Student: The target is a bacterial DUF2442 domain-containing protein: MVYFVVRTEITNISNHGVWLLSNDRELFLSYDDFPWFRDAPVGKILKVEEPTPDHFYWPDLDVDIGIETIEHPERFPLKFK

The starting antibody Fv is: VH: QVQLQQSDAELVKPGASVKISCKASGYTSIISGIHWAKQKPEQGLEWIGYIDFITGEIKYNEKFKGKATLTADKSSSTAYMQLNSLTSEDSAVYFCKRLVLDHWGQGTTLTVSS VL: DIQMTQSPASLSVSVGETVTITCRASENINGYLAWYQQKQGKSPQLLVYAASKLADGVPSRFSGSGSGTQYSLKINSLQSEDFGSYYCQHTYTPAITFGGGTRLEIK

Predicted structure:
Amino acid sequence: MVYFVVRTEITNISNHGVWLLSNDRELFLSYDDFPWFRDAPVGKILKVEEPTPDHFYWPDLDVDIGIETIEHPERFPLKFK
Amino acid sequence: QVQLQQSDAELVKPGASVKISCKASGYTSIISGIHWAKQKPEQGLEWIGYIDFITGEIKYNEKFKGKATLTADKSSSTAYMQLNSLTSEDSAVYFCKRLVLDHWGQGTTLTVSS
Amino acid sequence: DIQMTQSPASLSVSVGETVTITCRASENINGYLAWYQQKQGKSPQLLVYAASKLADGVPSRFSGSGSGTQYSLKINSLQSEDFGSYYCQHTYTPAITFGGGTRLEIK
Repeated sequence: MVYFVVRTEITNISNHGVWLLSNDRELFLSYDDFPWFRDAPVGKILKVEEPTPDHFYWPDLDVDIGIETIEHPERFPLKFK
Repeated sequence: QVQLQQSDAELVKPGASVKISCKASGYTSIISGIHWAKQKPEQGLEWIGYIDFITGEIKYNEKFKGKATLTADKSSSTAYMQLNSLTSEDSAVYFCKRLVLDHWGQGTTLTVSS
Repeated sequence: DIQMTQSPASLSVSVGETVTITCRASENINGYLAWYQQKQGKSPQLLVYAASKLADGVPSRFSGSGSGTQYSLKINSLQSEDFGSYYCQHTYTPAITFGGGTRLEIK
């Protein structure tokens, strides 16, 4: 697992949400704003990619969101089921 | 699985406009946006622009400003590309693709004939 | 915009050979590079992303490498199904651009 230039990983999963590290910035994704993570298997949550800077993809959850949505969920309400 | 279904092939006259659609379906959570690309026969791929379904952000390749107009309908997860003032140089296959790298539409062939 | 220079433009090779296709970016793209295979009349199919990660289902004979401005796709022990066109693409900025392509033909 050699990936030299893009550093994206989940650093913490709590009862309130998920913490994402991207290029030395920590981002918080609450379960209230990002409900797909609330009951997801840990292994699926941990598998995150950053295909372009500041854009994140969870292949096993089919979650495809950008940093603006993560930082400002109140501005970009997401469709929930 | 995520599918991007593009509208059918078009045969149009020079000077006309056409609107190509790209409908996303089969996603289980959320899809952020769509890129568009052009490929003339026996030629490479050329990026046209991008539209974000969530933020509404639109970006264009400068070469296609004025030629292409990108819009979207968030409620149907459908992206649209309108091509204006068509000439034979616009005859090509046009692809949409999801921001995630492995989801492409099937392509829409545009033929502009006199 | 970031320009992608892909070489060679074409190759004529035999089954079983090993080939390397290269892409050079006009500026540092920090490993945000993808490789696609395209069969005639089909949509491009992802082979490699993030410079070196294989997409799901891609055979291990494909590998990507590189950093900064220089990137390569290597195909070990070519199979008959590997012939077609190959493109690199950066994903470092929203103005995603493609390399000019490499046509890989059987000889």

Where do they meet?

Tutor: At the target's strand residues His55, Tyr57 and Asp62 to Gly66, its Glu49 to Pro53 loop, and hydrophobic Trp36, Phe76 and Leu78. All structures and binding outcomes here are computed, not measured. Antibody residues carry HC or LC for heavy or light chain, numbered sequentially along each; unmarked residues are the target's. Each candidate modifies the working design, the best so far, and only improvements carry forward.

Student: What about HC Ser32 to Gly, HC Ile54 to Leu, HC Leu99 to Tyr and LC Tyr32 to Phe?

Tutor: The originals contact, respectively, His55 and Asp64, Phe76 and Leu78, His55, and the Pro51 loop. This candidate is predicted to bind more weakly. The new rings keep their predecessors' partners, but glycine loses hydrogen bonds and leucine packs loosely, probably explaining the decline.

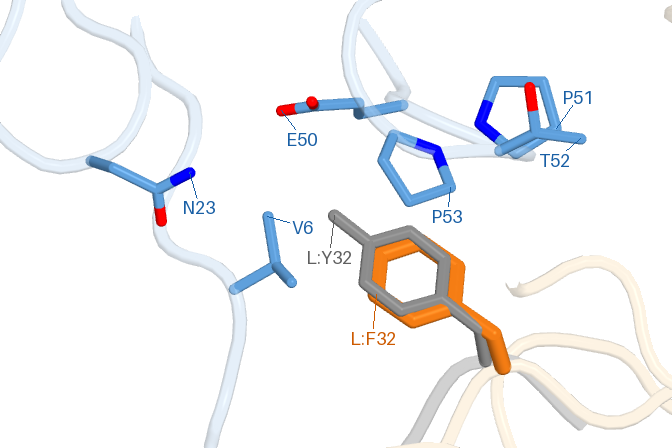
LC Tyr32 (gray) to Phe (orange), with target Val6, Pro51, Thr52 and Pro53 in blue. In every panel, a dashed line is a polar contact in that particular model; the text goes by what most predictions agree on, which may be fewer bonds.

Student: And HC Gly26 to Lys, HC Ile30 to Met, HC Ile31 to Asn and HC Val100 to Phe?

Tutor: HC Ile30 nestles against Trp36, Val63 and Leu78 and pairs with the strand's backbone, which HC Gly26 and HC Ile31 lie beside; HC Val100 meets Tyr57. The set is predicted to be harmful. Phenylalanine adds Asp64, but methionine holds nothing steadily, suggesting a lost anchor.

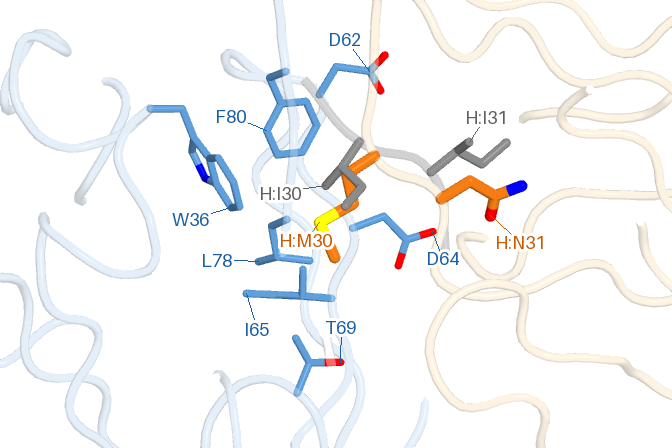
HC Ile30 to Met and HC Ile31 to Asn, near Trp36 and Asp64.

Student: HC Leu99 to His, LC Tyr32 to His, LC Tyr49 to Ser and LC Ala50 to Val?

Tutor: The first three touch His55, the Pro51 loop and Glu49; the alanine is free. These substitutions are predicted to be tolerated, without gain. The histidines hydrogen-bond to Thr52 and Pro51, perhaps offsetting the lost Glu49 contact.

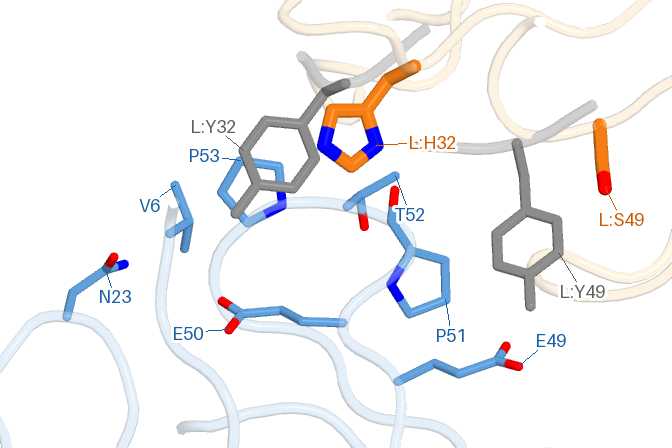
LC Tyr32 to His and LC Tyr49 to Ser, near Glu49 and Pro51.

Student: What of HC Leu99 to Ile with LC Tyr49 to Arg?

Tutor: Leucine rests on His55, and the framework tyrosine hydrogen-bonds to Glu49. The pair is predicted to improve binding and enters the working design. Isoleucine reaches Pro51 as well as His55, while positive arginine forms a salt bridge with Glu49. Either could be responsible.

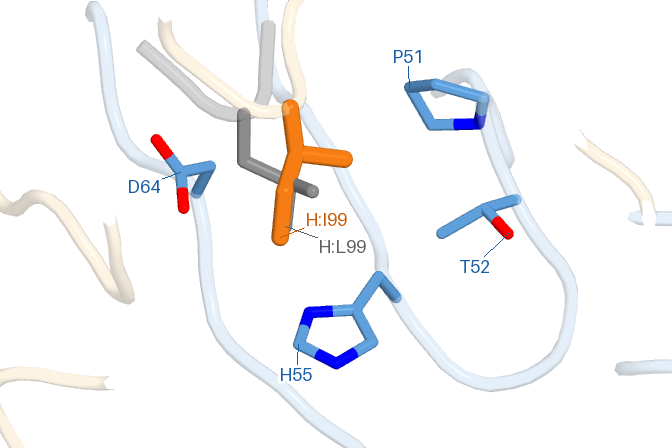
HC Leu99 to Ile, near Pro51 and His55.

Student: HC Thr28 to Ile, HC Val100 to Ala, LC Tyr92 to Leu and LC Pro94 to Leu?

Tutor: Threonine grazes Leu61, valine meets Tyr57, tyrosine covers Pro53, and proline has no steady partner. This is a better predicted binder and becomes the working design. LC Leu94 gains His55 and HC Leu101 gains Pro51, while alanine retains Tyr57. That added packing may outweigh LC Leu92's looser fit.

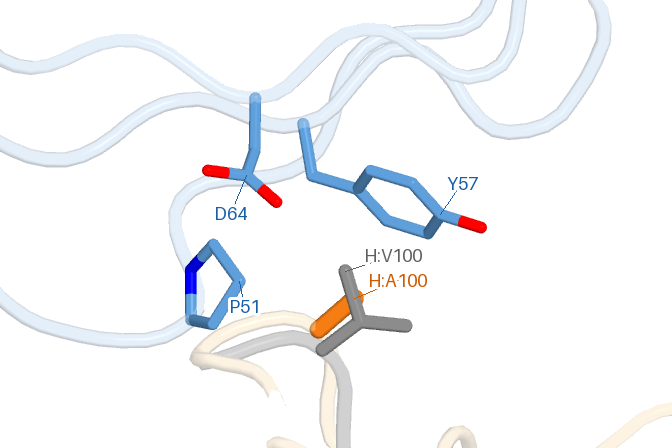
HC Val100 to Ala, near Pro51 and Tyr57.

Student: Then HC Ile28 to Thr, HC Ser29 to Phe, HC Ser32 to Asn and HC Ala100 to Ile?

Tutor: HC Ile28 skims Leu61, the serines hydrogen-bond to Asp62 and Asp64, and alanine touches Tyr57. The combination is predicted to impair binding. Contacts appear with Gly66, Phe80 and Lys81, but both serine side-chain bonds vanish, which may cost more.

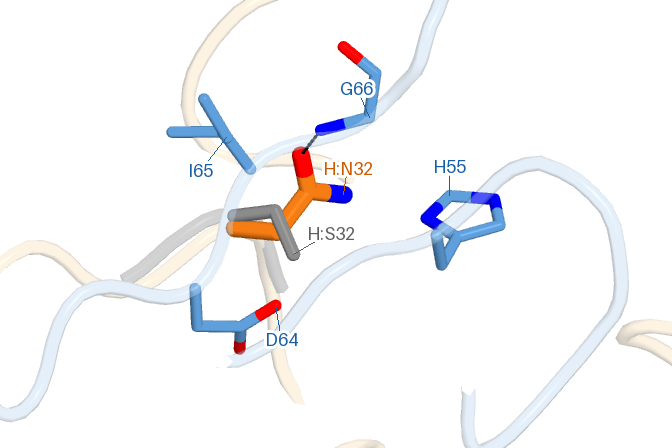
HC Ser32 to Asn, near Asp64 and Gly66.

Student: HC Ile28 to Thr, HC Ser29 to Tyr and HC Asp102 to His?

Tutor: Serine bonds to Asp62; the others brush Leu61 and Tyr57. The change is predicted to be harmless but no better. Tyrosine settles against Trp36 and Val63, and histidine against Tyr57, apparently an even trade for the hydrogen bond.

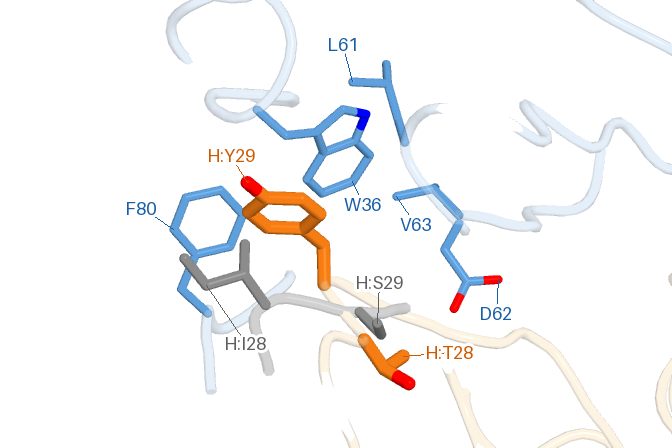
HC Ser29 to Tyr and HC Ile28 to Thr, near Trp36 and Val63.

Student: How about HC Asp52 to Ser and HC Ala100 to Trp?

Tutor: Aspartate just reaches His55, and alanine sits on Tyr57. The result is a poorer predicted binder. Tryptophan spreads across Glu49, Pro51 and Tyr57, yet serine finds no partner and HC Ile54 loses Leu78. The bulk may shift the fit.

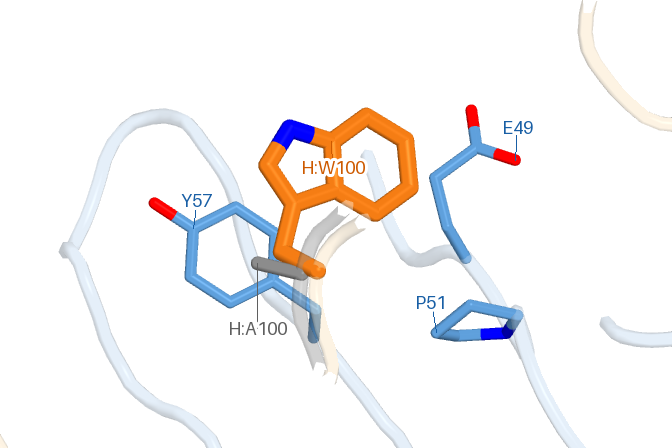
HC Ala100 to Trp, near Glu49, Pro51 and Tyr57.

Student: HC Ile31 to Tyr, HC Asp52 to Leu, LC Tyr32 to Val and LC Thr91 to His?

Tutor: The HC pair lightly touch Asp64 and His55; LC Tyr32 lies against Thr52 and Pro53, and LC Thr91 hydrogen-bonds to Pro51 and Thr52. This is predicted to be severely damaging. No reliable complex emerges, so contacts cannot explain why.

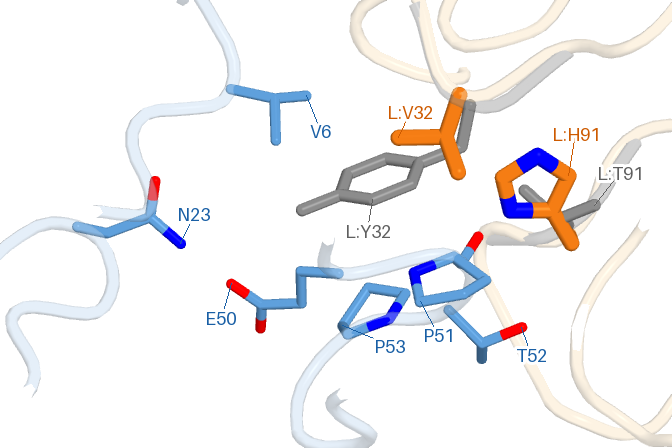
LC Thr91 to His and LC Tyr32 to Val, overlaid on the earlier pose near Pro51 and Thr52.

Student: And HC Ile31 to Val, HC Asp52 to Glu, LC Arg49 to Pro and LC Thr91 to Tyr?

Tutor: The HC pair again skim Asp64 and His55, arginine pairs with Glu49, and threonine bonds to the Pro51 loop. The candidate is predicted to bind far more weakly. Glutamate gains a hydrogen bond to His55, but the salt bridge and both loop bonds disappear, probably the greater loss.

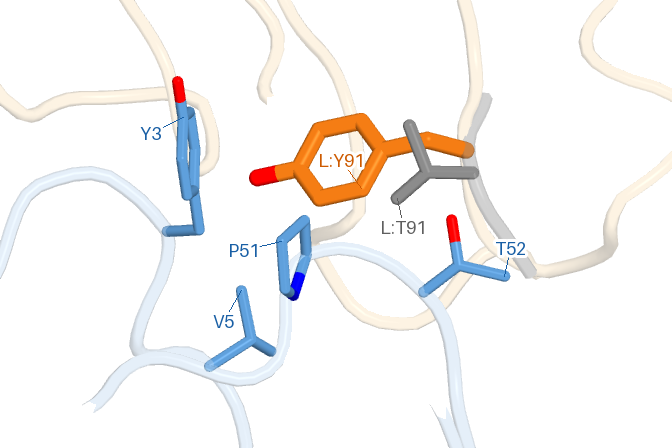
LC Thr91 to Tyr, near Pro51 and Thr52.

Student: HC Ser29 to Tyr, HC Ile30 to Ala and LC Leu92 to Tyr?

Tutor: Serine bonds to Asp62, isoleucine contacts Trp36, Val63 and Phe80, and leucine grazes Thr52 and Pro53. The trio is predicted to be advantageous and joins the working design. HC Tyr29 covers Trp36 and Val63, alanine keeps Trp36 and a backbone bond to Asp64, and LC Tyr92 regains Pro53. Since HC Tyr29 brings no gain in the earlier combination, it may need a smaller neighbor, or the restored LC tyrosine may matter more.

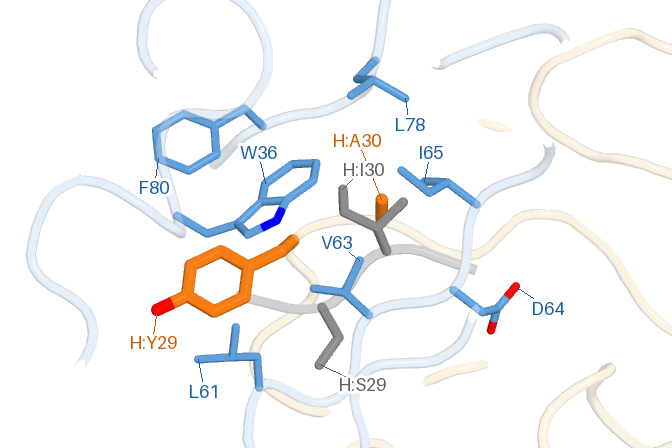
HC Ile30 to Ala and HC Ser29 to Tyr, near Trp36 and Val63.

Student: What about HC Ile31 to Arg, HC Ser32 to Thr and HC His103 to Trp?

Tutor: Isoleucine brushes Asp64, serine bonds extensively to it, and histidine bonds to Tyr57. These are predicted to be harmful together. Tryptophan keeps its bond, but backbone pairing with Asp64 moves to HC Arg31, and framework contacts with Asp62 and Pro77 are lost, suggesting a displaced loop.

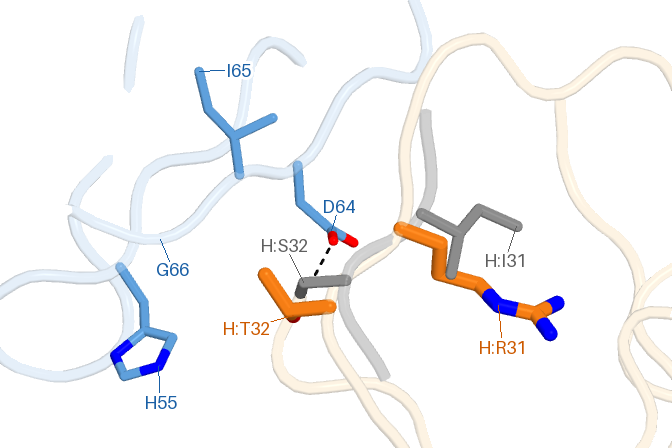
HC Ser32 to Thr and HC Ile31 to Arg, near His55 and Asp64.

Student: HC Tyr29 to Phe and HC Ala30 to Thr?

Tutor: Both touch Trp36; tyrosine also meets Val63, and alanine the Asp64 backbone. The pair is predicted to impair binding. Phenylalanine merely grazes Phe80, and threonine keeps Trp36 without the backbone bond, so the loop probably seats less well.

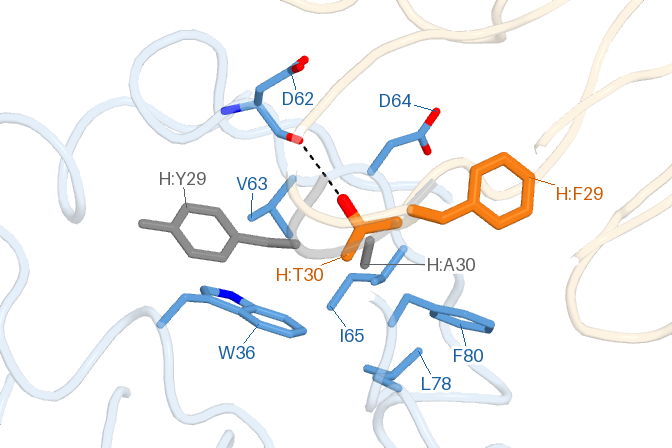
HC Ala30 to Thr and HC Tyr29 to Phe, near Trp36 and Phe80.

Student: HC Ser32 to Thr, HC Asp102 to Gly and LC Asp56 to Glu?

Tutor: Serine grips Asp64, HC Asp102 skims Tyr57, and LC Asp56 is free. The set is predicted to be tolerated, leaving the working design unchanged. Glycine loses contact and glutamate brushes Lys47. Threonine still hydrogen-bonds to Asp64, so its hydroxyl plausibly stands in for serine's.

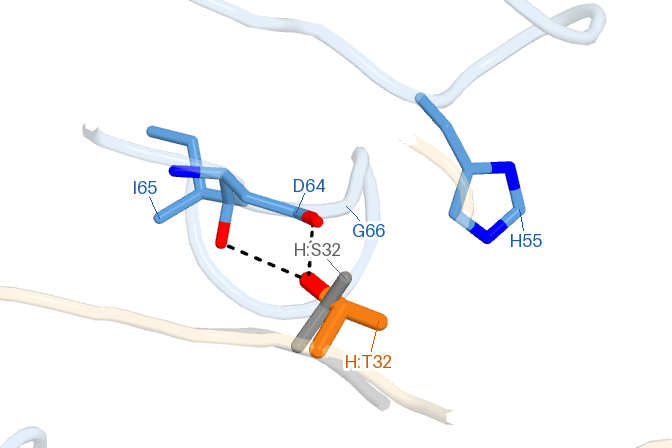
HC Ser32 to Thr, near Asp64 and Ile65.

Student: And HC Ile28 to Leu, HC Ser32 to Pro and HC Ile99 to Leu?

Tutor: HC Ile28 now lacks a partner, serine holds Asp64, and HC Ile99 spans Pro51 and His55. This is a much poorer predicted binder. HC Leu28 gains Lys81, HC Leu99 loses Pro51, and Asp64 loses its bonds to HC positions 30 and 32. Proline, lacking both hydroxyl and backbone NH, is the likeliest cause.

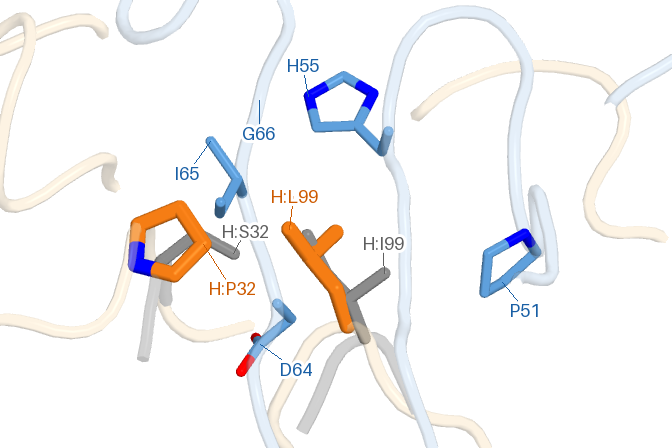
HC Ser32 to Pro and HC Ile99 to Leu, near His55 and Asp64.

Student: HC Tyr29 to Arg, HC Arg98 to Ser, HC Ile99 to Leu and LC Tyr32 to Ser?

Tutor: HC Arg98 forms salt bridges with Asp62 and Asp64; the others cover Trp36, His55 and the Pro51 loop. The combination is predicted to be very damaging. HC Arg29 and HC Leu99 preserve packing, but both serines scarcely reach the target. Lost charge pairing and aromatic cover probably explain it.

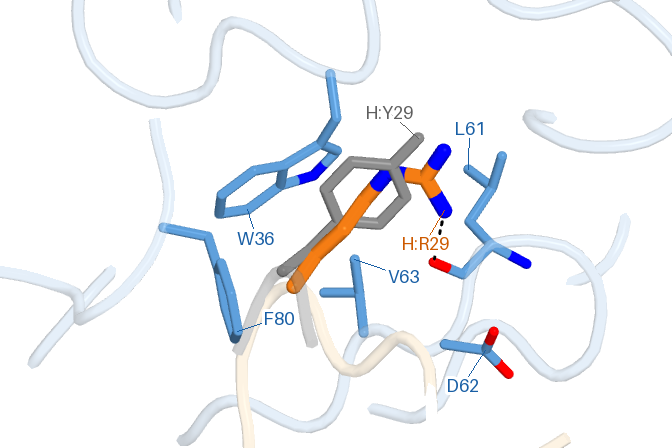
HC Tyr29 to Arg, near Trp36, Leu61 and Asp62.

Student: HC Ile31 to Lys, HC Ala100 to Tyr and LC Arg49 to Asn?

Tutor: Isoleucine grazes Asp64, alanine meets Tyr57, and arginine pairs with Glu49. This candidate is predicted to bind much more weakly. Lysine gains a salt bridge to Asp62 and tyrosine bonds to Glu49, which asparagine hardly reaches. Crowding and the lost arginine bridge may outweigh those gains.

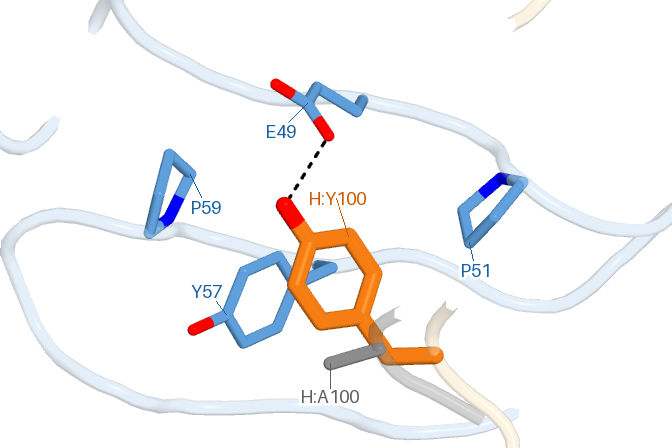
HC Ala100 to Tyr, near Glu49 and Tyr57.

Student: Which design comes out best?

Tutor: This one, predicted to bind far more tightly than the start: VH: QVQLQQSDAELVKPGASVKISCKASGYIYAISGIHWAKQKPEQGLEWIGYIDFITGEIKYNEKFKGKATLTADKSSSTAYMQLNSLTSEDSAVYFCKRIALDHWGQGTTLTVSS VL: DIQMTQSPASLSVSVGETVTITCRASENINGYLAWYQQKQGKSPQLLVRAASKLADGVPSRFSGSGSGTQYSLKINSLQSEDFGSYYCQHTYTLAITFGGGTRLEIK

Its retained substitutions give HC Ile28, HC Tyr29, HC Ala30, HC Ile99, HC Ala100, LC Arg49 and LC Leu94.

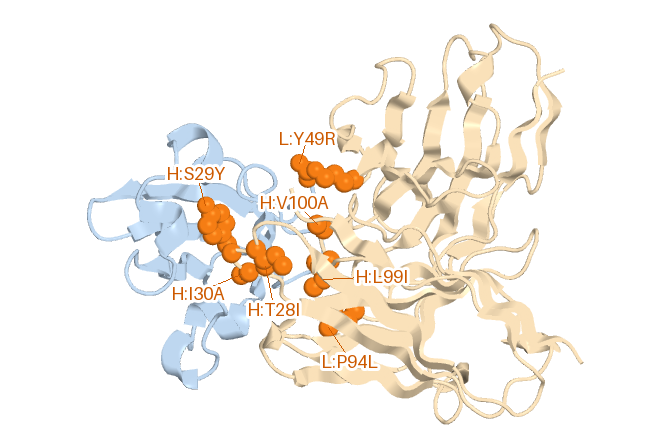
The final complex, target pale blue and binder pale orange, with side chains differing from the start as orange spheres.

Student: What does this target want?

Tutor: Substitutions come in groups, so individual roles are inferred. The predictions favor positive charges facing its acids: HC Arg98 at Asp62 and Asp64, and LC Arg49 at Glu49. They favor small hydroxyl side chains at HC 32 and LC 91 for hydrogen bonding, and HC Tyr29 beside a small HC Ala30 over Trp36. LC Tyr32 and LC Tyr92 suit the proline-bearing loop, HC Ile99 and LC Leu94 suit His55, and HC Ile54 suits Phe76 and Leu78. They disfavor bulk at HC 100, glycine or proline at HC 32, rings at LC 91, and new contacts bought by breaking the bonds to Asp64.